An antibody Fv against the bacterial UPF0235 protein A2V83_08470

Our target, UPF0235 protein A2V83_08470, had this sequence: MTDEGGFLRETREGVLLTVHVQPRASRDEIAGLHGDALKIRLKALPASGEANAALLRFLSKRLKTPLAAISMRSGASSRRKTVLVLGIKPEEVRARLQGSSSVNG

The starting antibody was this: VH: QVQLQQPGAELVQPGTSVRLSCKASGYDITKFFMHWVKQRPGQGLEWIGEILAEEGKLNYNEKFKTKATLTVDKSSSTAYMQLSSLTSEDSAVYYCTRSIRGPSGFDYWGQGTLVTVSA VL: DIQMTQSPASLSASVGETVTITCRASGNIYDFLAWYQQKQGKSPQLLVYNANKLADGVPSRFSGSESGTQYSLKINSLQPEDFGSYYCQHWLEAPLTFGSGTKLELK

Structure prediction before any mutation:
Amino acid sequence: MTDEGGFLRETREGVLLTVHVQPRASRDEIAGLHGDALKIRLKALPASGEANAALLRFLSKRLKTPLAAISMRSGASSRRKTVLVLGIKPEEVRARLQGSSSVNG
Amino acid sequence: QVQLQQPGAELVQPGTSVRLSCKASGYDITKFFMHWVKQRPGQGLEWIGEILAEEGKLNYNEKFKTKATLTVDKSSSTAYMQLSSLTSEDSAVYYCTRSIRGPSGFDYWGQGTLVTVSA
Amino acid sequence: DIQMTQSPASLSASVGETVTITCRASGNIYDFLAWYQQKQGKSPQLLVYNANKLADGVPSRFSGSESGTQYSLKINSLQPEDFGSYYCQHWLEAPLTFGSGTKLELK
């Protein structure tokens, strides 16, 4: 039985996500797991600033969380990154990540 | 000009309760966490708990969960901590201090209230 | 609960020296760490947050760093106003536990 919660850690005010970013993808999407990290494909180019900004915007949209509440904690120049998302519980993160796409209002 | 104002001292008897006040100015007290910190003379700092009034959030250090009760009165812009069943172990300086949302630090501190529980 | 082991408990130094104070966390706290300075008879003041970010108004001779679960506060070229007590504190989860403190005294 794989540990589907390995990329999530609850913190005082939110969750900490461990992600593996694959840039130059055909679309922005969640692509399962890469080890204990959540695998995320992004269209953005691999330049660290561009891909990092795209990651935070993708998570903001997917988790319905303001961009101001999302911050990168480690891995700015690495494919493996740690991102803090405030104001959300692990259960809610799992529910929102299970959907194939978010609906824009 | 954020300020947190606390009375300088309280002299209290064992077995009684005391309510410590922390008056906030320069910001909306309900939109930031208010924390309380204990420091016995010549010793280190202990986190007691936090309150965020806007969302009704309370978190206590388990060590203090039956000792301390945190409240906020929005109309007077004042945070309170009530300490119950006082003993000599409760003699200390008690600080109120503020934080923003997320992991950060305590950016503003009161001057502290010295509580002395008479023997 | 996450414990913070701070060392040394006390340190004597002269103006102009460089000193380093350390804290070790009992588990992974990432960059969720703050450092405080407390001068005798005064409230603590925030020096560093998020492990290595200087609070507003803090001189650049202060710096924070991390390696694994070990966190360091470095003070370059000590000034007379730097003597006092220093505390680390983790911010991962409640309780927000402080280290035991380091008293920095003038030699």

The site comprised R9, E10, L16, R73, L84 and L86 on the target's strands, and the loop residues T11, R12 and E13. Target residues go unprefixed, while H: and L: mark the antibody's heavy and light chains, each numbered sequentially rather than by an antibody scheme. Every structure and binding effect here was computed, and none was measured.

Design 1. We begin with L:Y30L and L:L96K. The tyrosine had rested against L16, and the leucine against R12. This pair came out far behind the starting design in the prediction, with no reliable pose. A lysine beside R12 might repel it, though the lost aromatic ring could also have mattered.

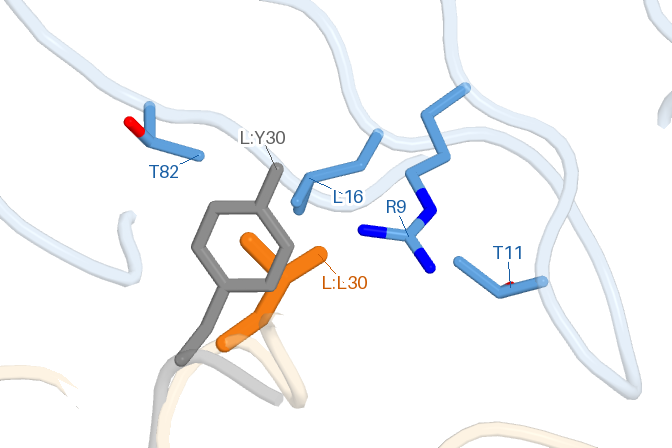
L:Y30L overlaid on the earlier pose near R9, T11 and L16, with the old side chain gray, the new orange and target residues blue. Each close-up shows one of several predicted models, with close polar atoms joined by dashes; only those that persist from model to model count as bonds in the text.

Design 2. H:S99R and H:G102R changed CDR-H3, where the serine had grazed R12 and the glycine had made backbone hydrogen bonds with R12 and E13. The result underperformed badly in silico, and its placement was uncertain. Two long, positive side chains near R12 may have brought both crowding and repulsion.

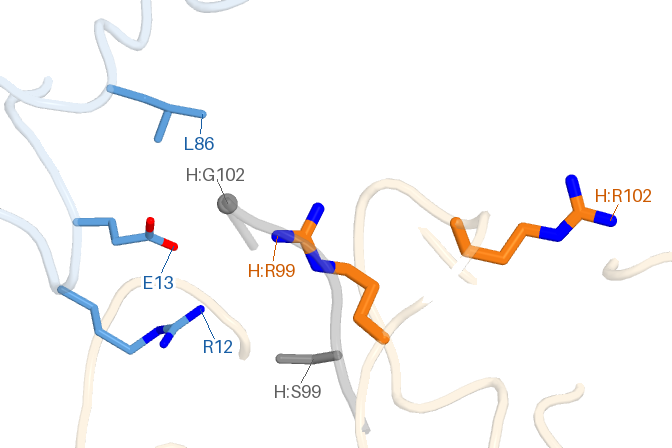
H:S99R and H:G102R overlaid on the earlier pose, with R12, E13 and L86.

Design 3. Next came H:P103Y and L:F32E. The proline had lain against L84, and the phenylalanine against L16, R73 and L84. A much weaker binder was expected, and no convincing complex emerged. Putting a charge against two leucines was probably costly, but the bulky tyrosine may have shared the blame.

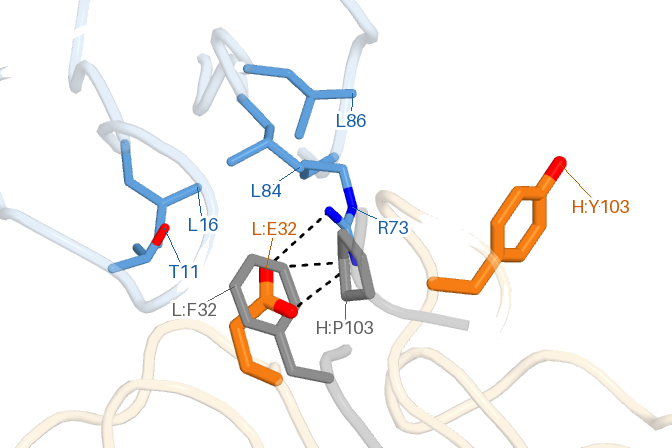
L:F32E and H:P103Y among T11, L16, R73, L84 and L86.

Design 4. H:L52I altered a residue without lasting target contact, while L:D31N altered the salt-bridge partner of R73. The prediction came out about level, so the start remained the running best. The isoleucine stayed unengaged, L:N31 formed a backbone hydrogen bond with R73, and L:N28 lost its bond to R9. Apparently the charge at L:31 was dispensable.

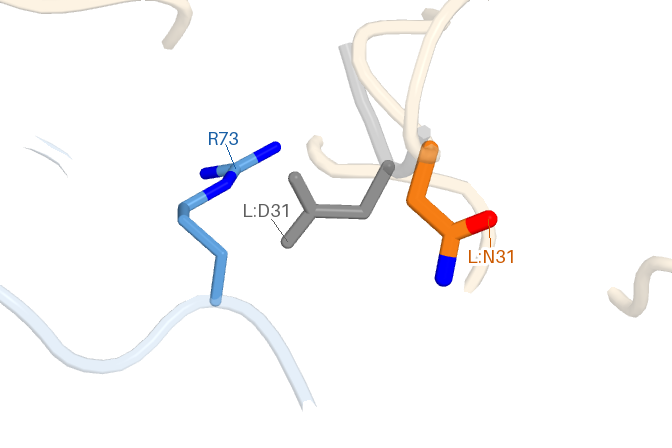
L:D31N beside R73.

Design 5. L:F32T, on its own, replaced the ring that touched L16, R73 and L84. It fell far behind in the prediction and had no dependable pose. Here we can blame one replacement: threonine was probably too small and polar to cover that largely hydrophobic patch.

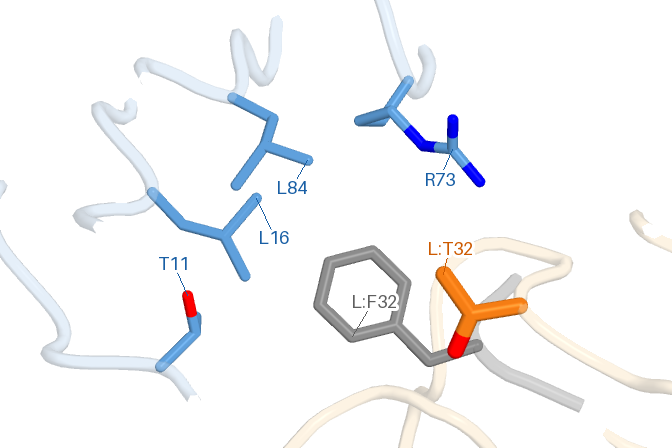
L:F32T with T11, L16, R73 and L84.

Design 6. H:P103M and L:Y30E replaced the residues lying against L84 and L16, respectively. Together they outperformed the start in silico and became the running best. The methionine only brushed E13, while the glutamate still leaned on L16. Elsewhere, H:G102 gained a backbone hydrogen bond with R73, L:D31 packed against R73, and L:L92 against R9. Removing proline may have let CDR-H3 settle differently, but neither replacement was tried alone.

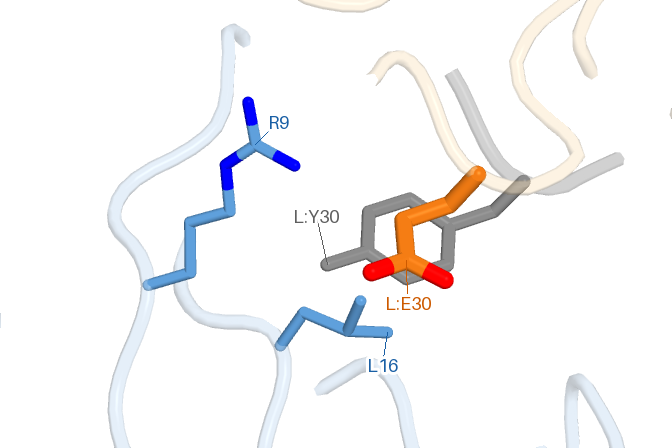
L:Y30E near R9 and L16.

Design 7. Now consider L:L92Y. This CDR-L3 leucine had touched R9 and shared a backbone-to-backbone hydrogen bond with R12. The variant was expected to bind far more weakly, and could not be placed with confidence. A larger, rigid ring may not have fitted where the two backbones met.

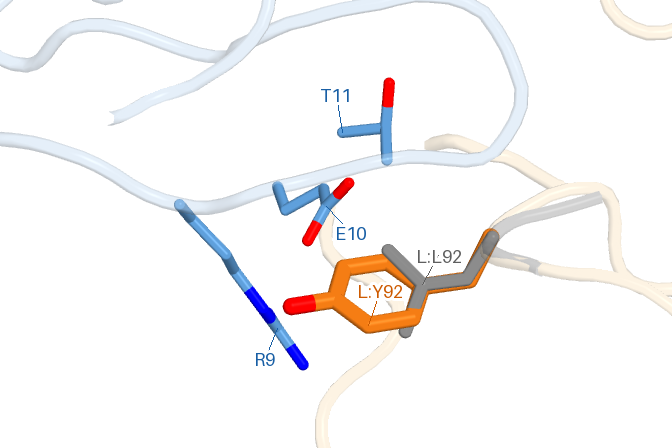
L:L92Y overlaid on the earlier pose, with R9, E10 and T11.

Design 8. H:S99E and H:M103N replaced residues that had only skimmed R12 and E13, respectively. The pair underperformed by a wide margin in silico. H:E99 did form a salt bridge with R12, but also sat near the negative E13, which H:N103 scarcely touched. L:D31 lost its packing on R73, and L:F32 its packing on L16. Repulsion and lost packing plausibly outweighed the new bridge.

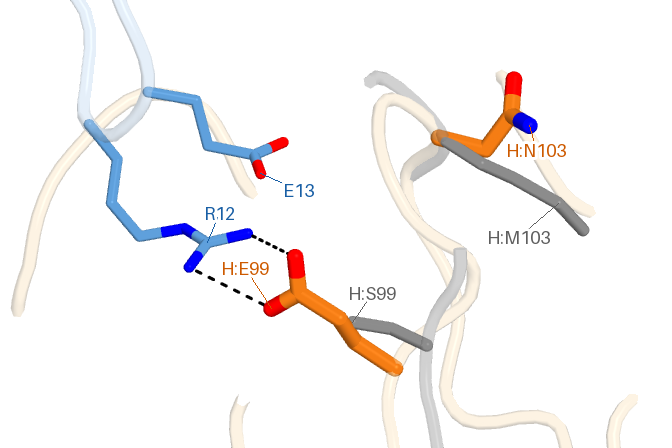
H:S99E and H:M103N near R12 and E13.

Design 9. H:R101F came with L:F32Y. In the running best, the arginine lightly touched E13 and L86, and the phenylalanine covered T11, L16 and L84. The prediction put this design far behind, without a trustworthy pose. The added hydroxyl may have been unwelcome among the leucines, or the positive charge near E13 may have been missed.

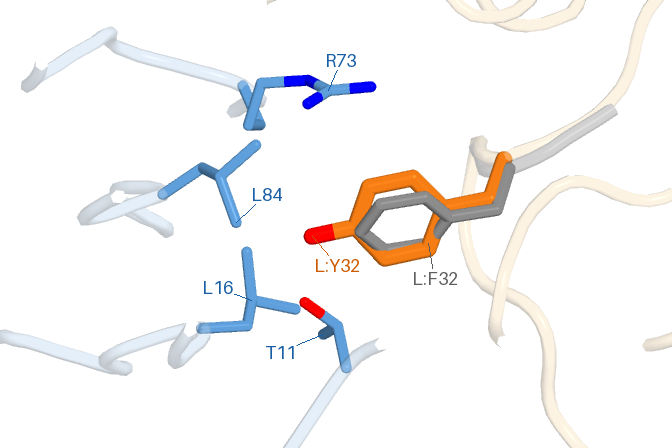
L:F32Y overlaid on the earlier pose, with T11, L16, R73 and L84.

Design 10. H:F33H changed a CDR-H1 ring that by now only grazed R12 and E13. A much weaker binder was predicted. The histidine touched the same residues just as lightly, but the pose shifted, breaking the H:G102 bond with R73 and the L:F32 contact with L84. Perhaps the phenylalanine helped hold the surrounding loops in position.

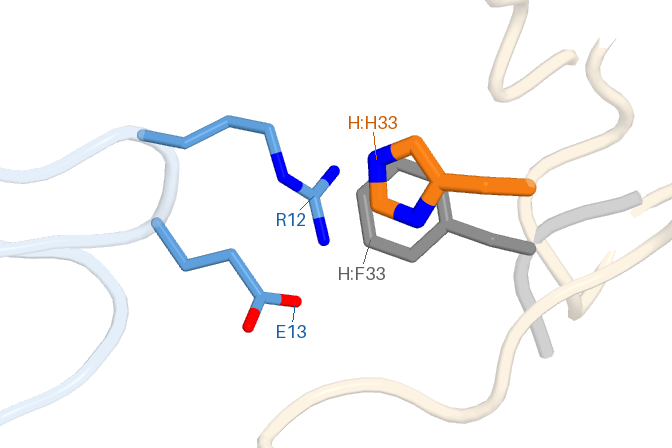
H:F33H beside R12 and E13.

Design 11. L:W91L replaced a tryptophan that had lain against R12. It came out ahead in the prediction and was carried forward as the running best. The leucine hardly touched R12, but its neighbour L:L92 gained packing against T11. The smaller side chain may have let CDR-L3 sit closer to the target's loop.

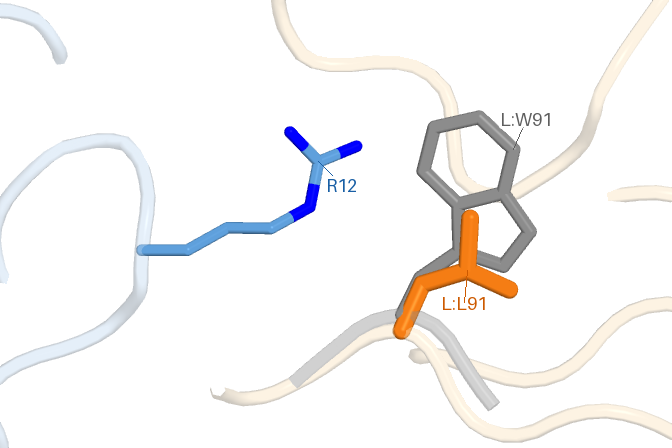
L:W91L beside R12.

Design 12. L:N28Q and L:D31Q replaced, respectively, a backbone hydrogen-bond partner of R9 and a residue that packed and paired with R73. Predicted binding was essentially unchanged, and we kept the running best. Both glutamines made backbone hydrogen bonds with those same arginines. H:S104 gained a bond to R73 as H:G102 lost one, and L:E30 formed a salt bridge with R9. These polar exchanges seem to have balanced out.

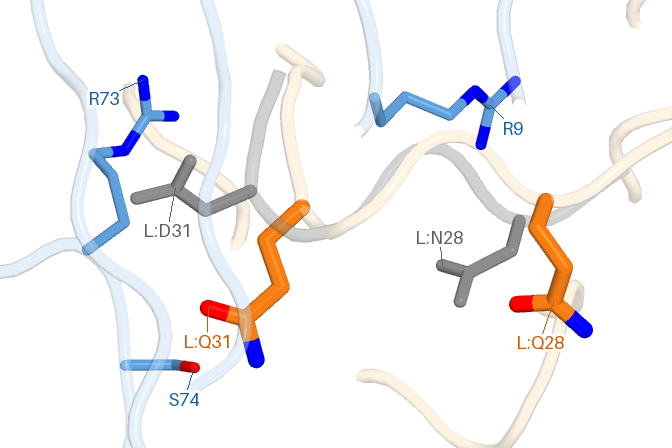
L:D31Q and L:N28Q with R9, R73 and S74.

Design 13. H:G102Q was combined with L:L92Y. The glycine had made backbone hydrogen bonds with E13 and R73, while the leucine touched R9 and T11 and bonded to the R12 backbone. The combination underperformed heavily in silico, with no credible pose. Because L:L92Y had already been damaging alone, this told us little about the glutamine.

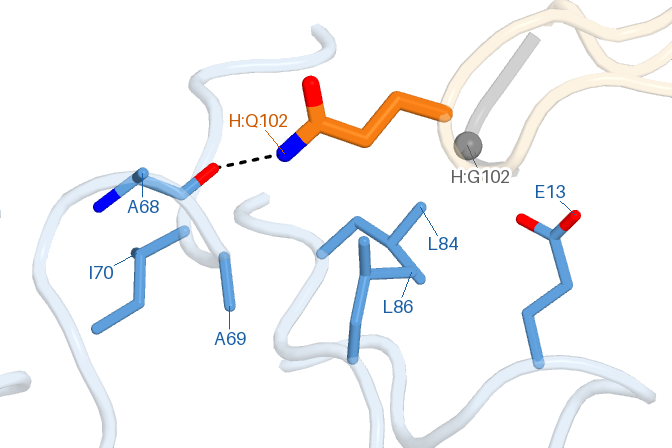
H:G102Q with target residues including E13, L84 and L86.

Design 14. At those same positions, with the same contacts at stake, came H:G102A and L:L92V. This design finished behind in the prediction. The backbone hydrogen bonds survived, but valine lost the packing against R9 and T11, and L:D31 stopped packing on R73. Valine was probably too short, although a cost from alanine could not be excluded.

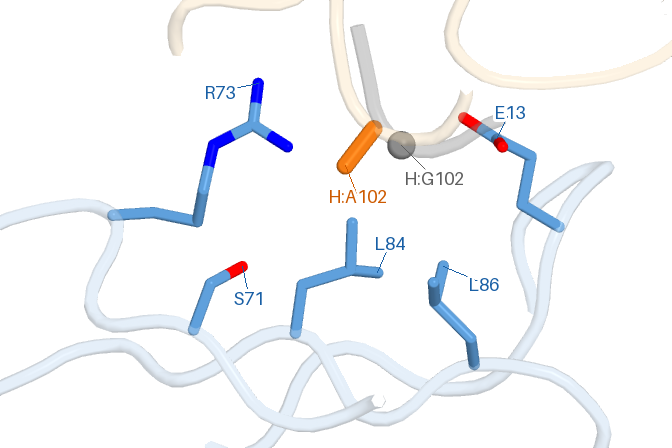
H:G102A near E13, S71, R73, L84 and L86.

Design 15. H:K57L replaced a lysine that brushed R12 and E13, and H:M103P restored proline where methionine had grazed E13. The expected result was a far weaker binder, and its pose was unresolved. Those faint contacts explain little. Losing a positive charge near E13 or stiffening CDR-H3 may have hurt, though the starting design had accommodated proline.

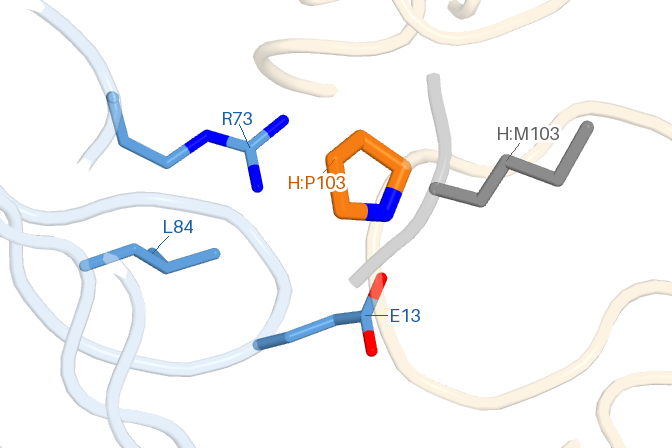
H:M103P with E13, R73 and L84.

Design 16. H:F106L changed a CDR-H3 residue with no persistent target contact, and L:E30Y restored tyrosine where glutamate had touched L16. The pair outperformed the running best in silico and took its place. H:L106 stayed off the target, L:Y30 packed against L16, and L:E93 gained a salt bridge with R9. The ring may have covered L16 better, or the leucine may have adjusted CDR-H3 indirectly.

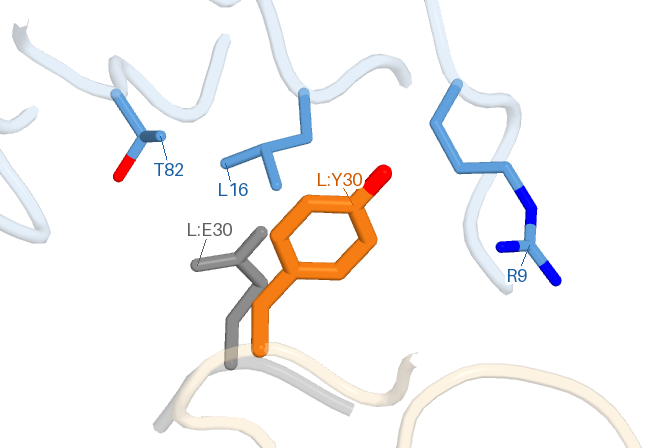
L:E30Y near R9, L16 and T82.

Design 16 was the overall best, with a confidently modelled interface, and it came out far ahead of the start in the prediction. Its net replacements were H:P103M, H:F106L and L:W91L, giving this sequence: VH: QVQLQQPGAELVQPGTSVRLSCKASGYDITKFFMHWVKQRPGQGLEWIGEILAEEGKLNYNEKFKTKATLTVDKSSSTAYMQLSSLTSEDSAVYYCTRSIRGMSGLDYWGQGTLVTVSA VL: DIQMTQSPASLSASVGETVTITCRASGNIYDFLAWYQQKQGKSPQLLVYNANKLADGVPSRFSGSESGTQYSLKINSLQPEDFGSYYCQHLLEAPLTFGSGTKLELK

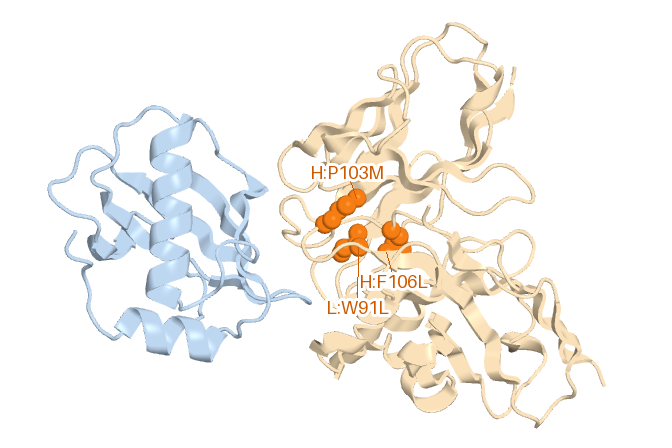
The whole final complex, with the target pale blue, the binder pale orange and side chains differing from the start as orange spheres.

So what did this target want? The predictions favored phenylalanine at L:32, covering T11, L16, R73 and L84, with L:Y30 beside it on L16, although glutamate was tolerated at L:30. They favored phenylalanine at H:33, by E13, and leucines at L:91 and L:92, whose backbone hydrogen bonds held R12. That arginine also lay against L:L96 and paired with the acidic H:E50. In CDR-H3, the preferred design kept glycine at H:102, bonding to E13 and R73, followed by methionine. R9 and R73 met polar partners, including L:N28, L:E93, L:D31, L:N50 and H:S104, and a neutral amide appeared to serve at L:31 too.

The clearest things to avoid, by these predictions, were a small polar residue at L:32, histidine at H:33 and tyrosine at L:92. Paired replacements warned, less certainly, against extra positive charge near R12, an acid close to E13, and larger side chains at H:102.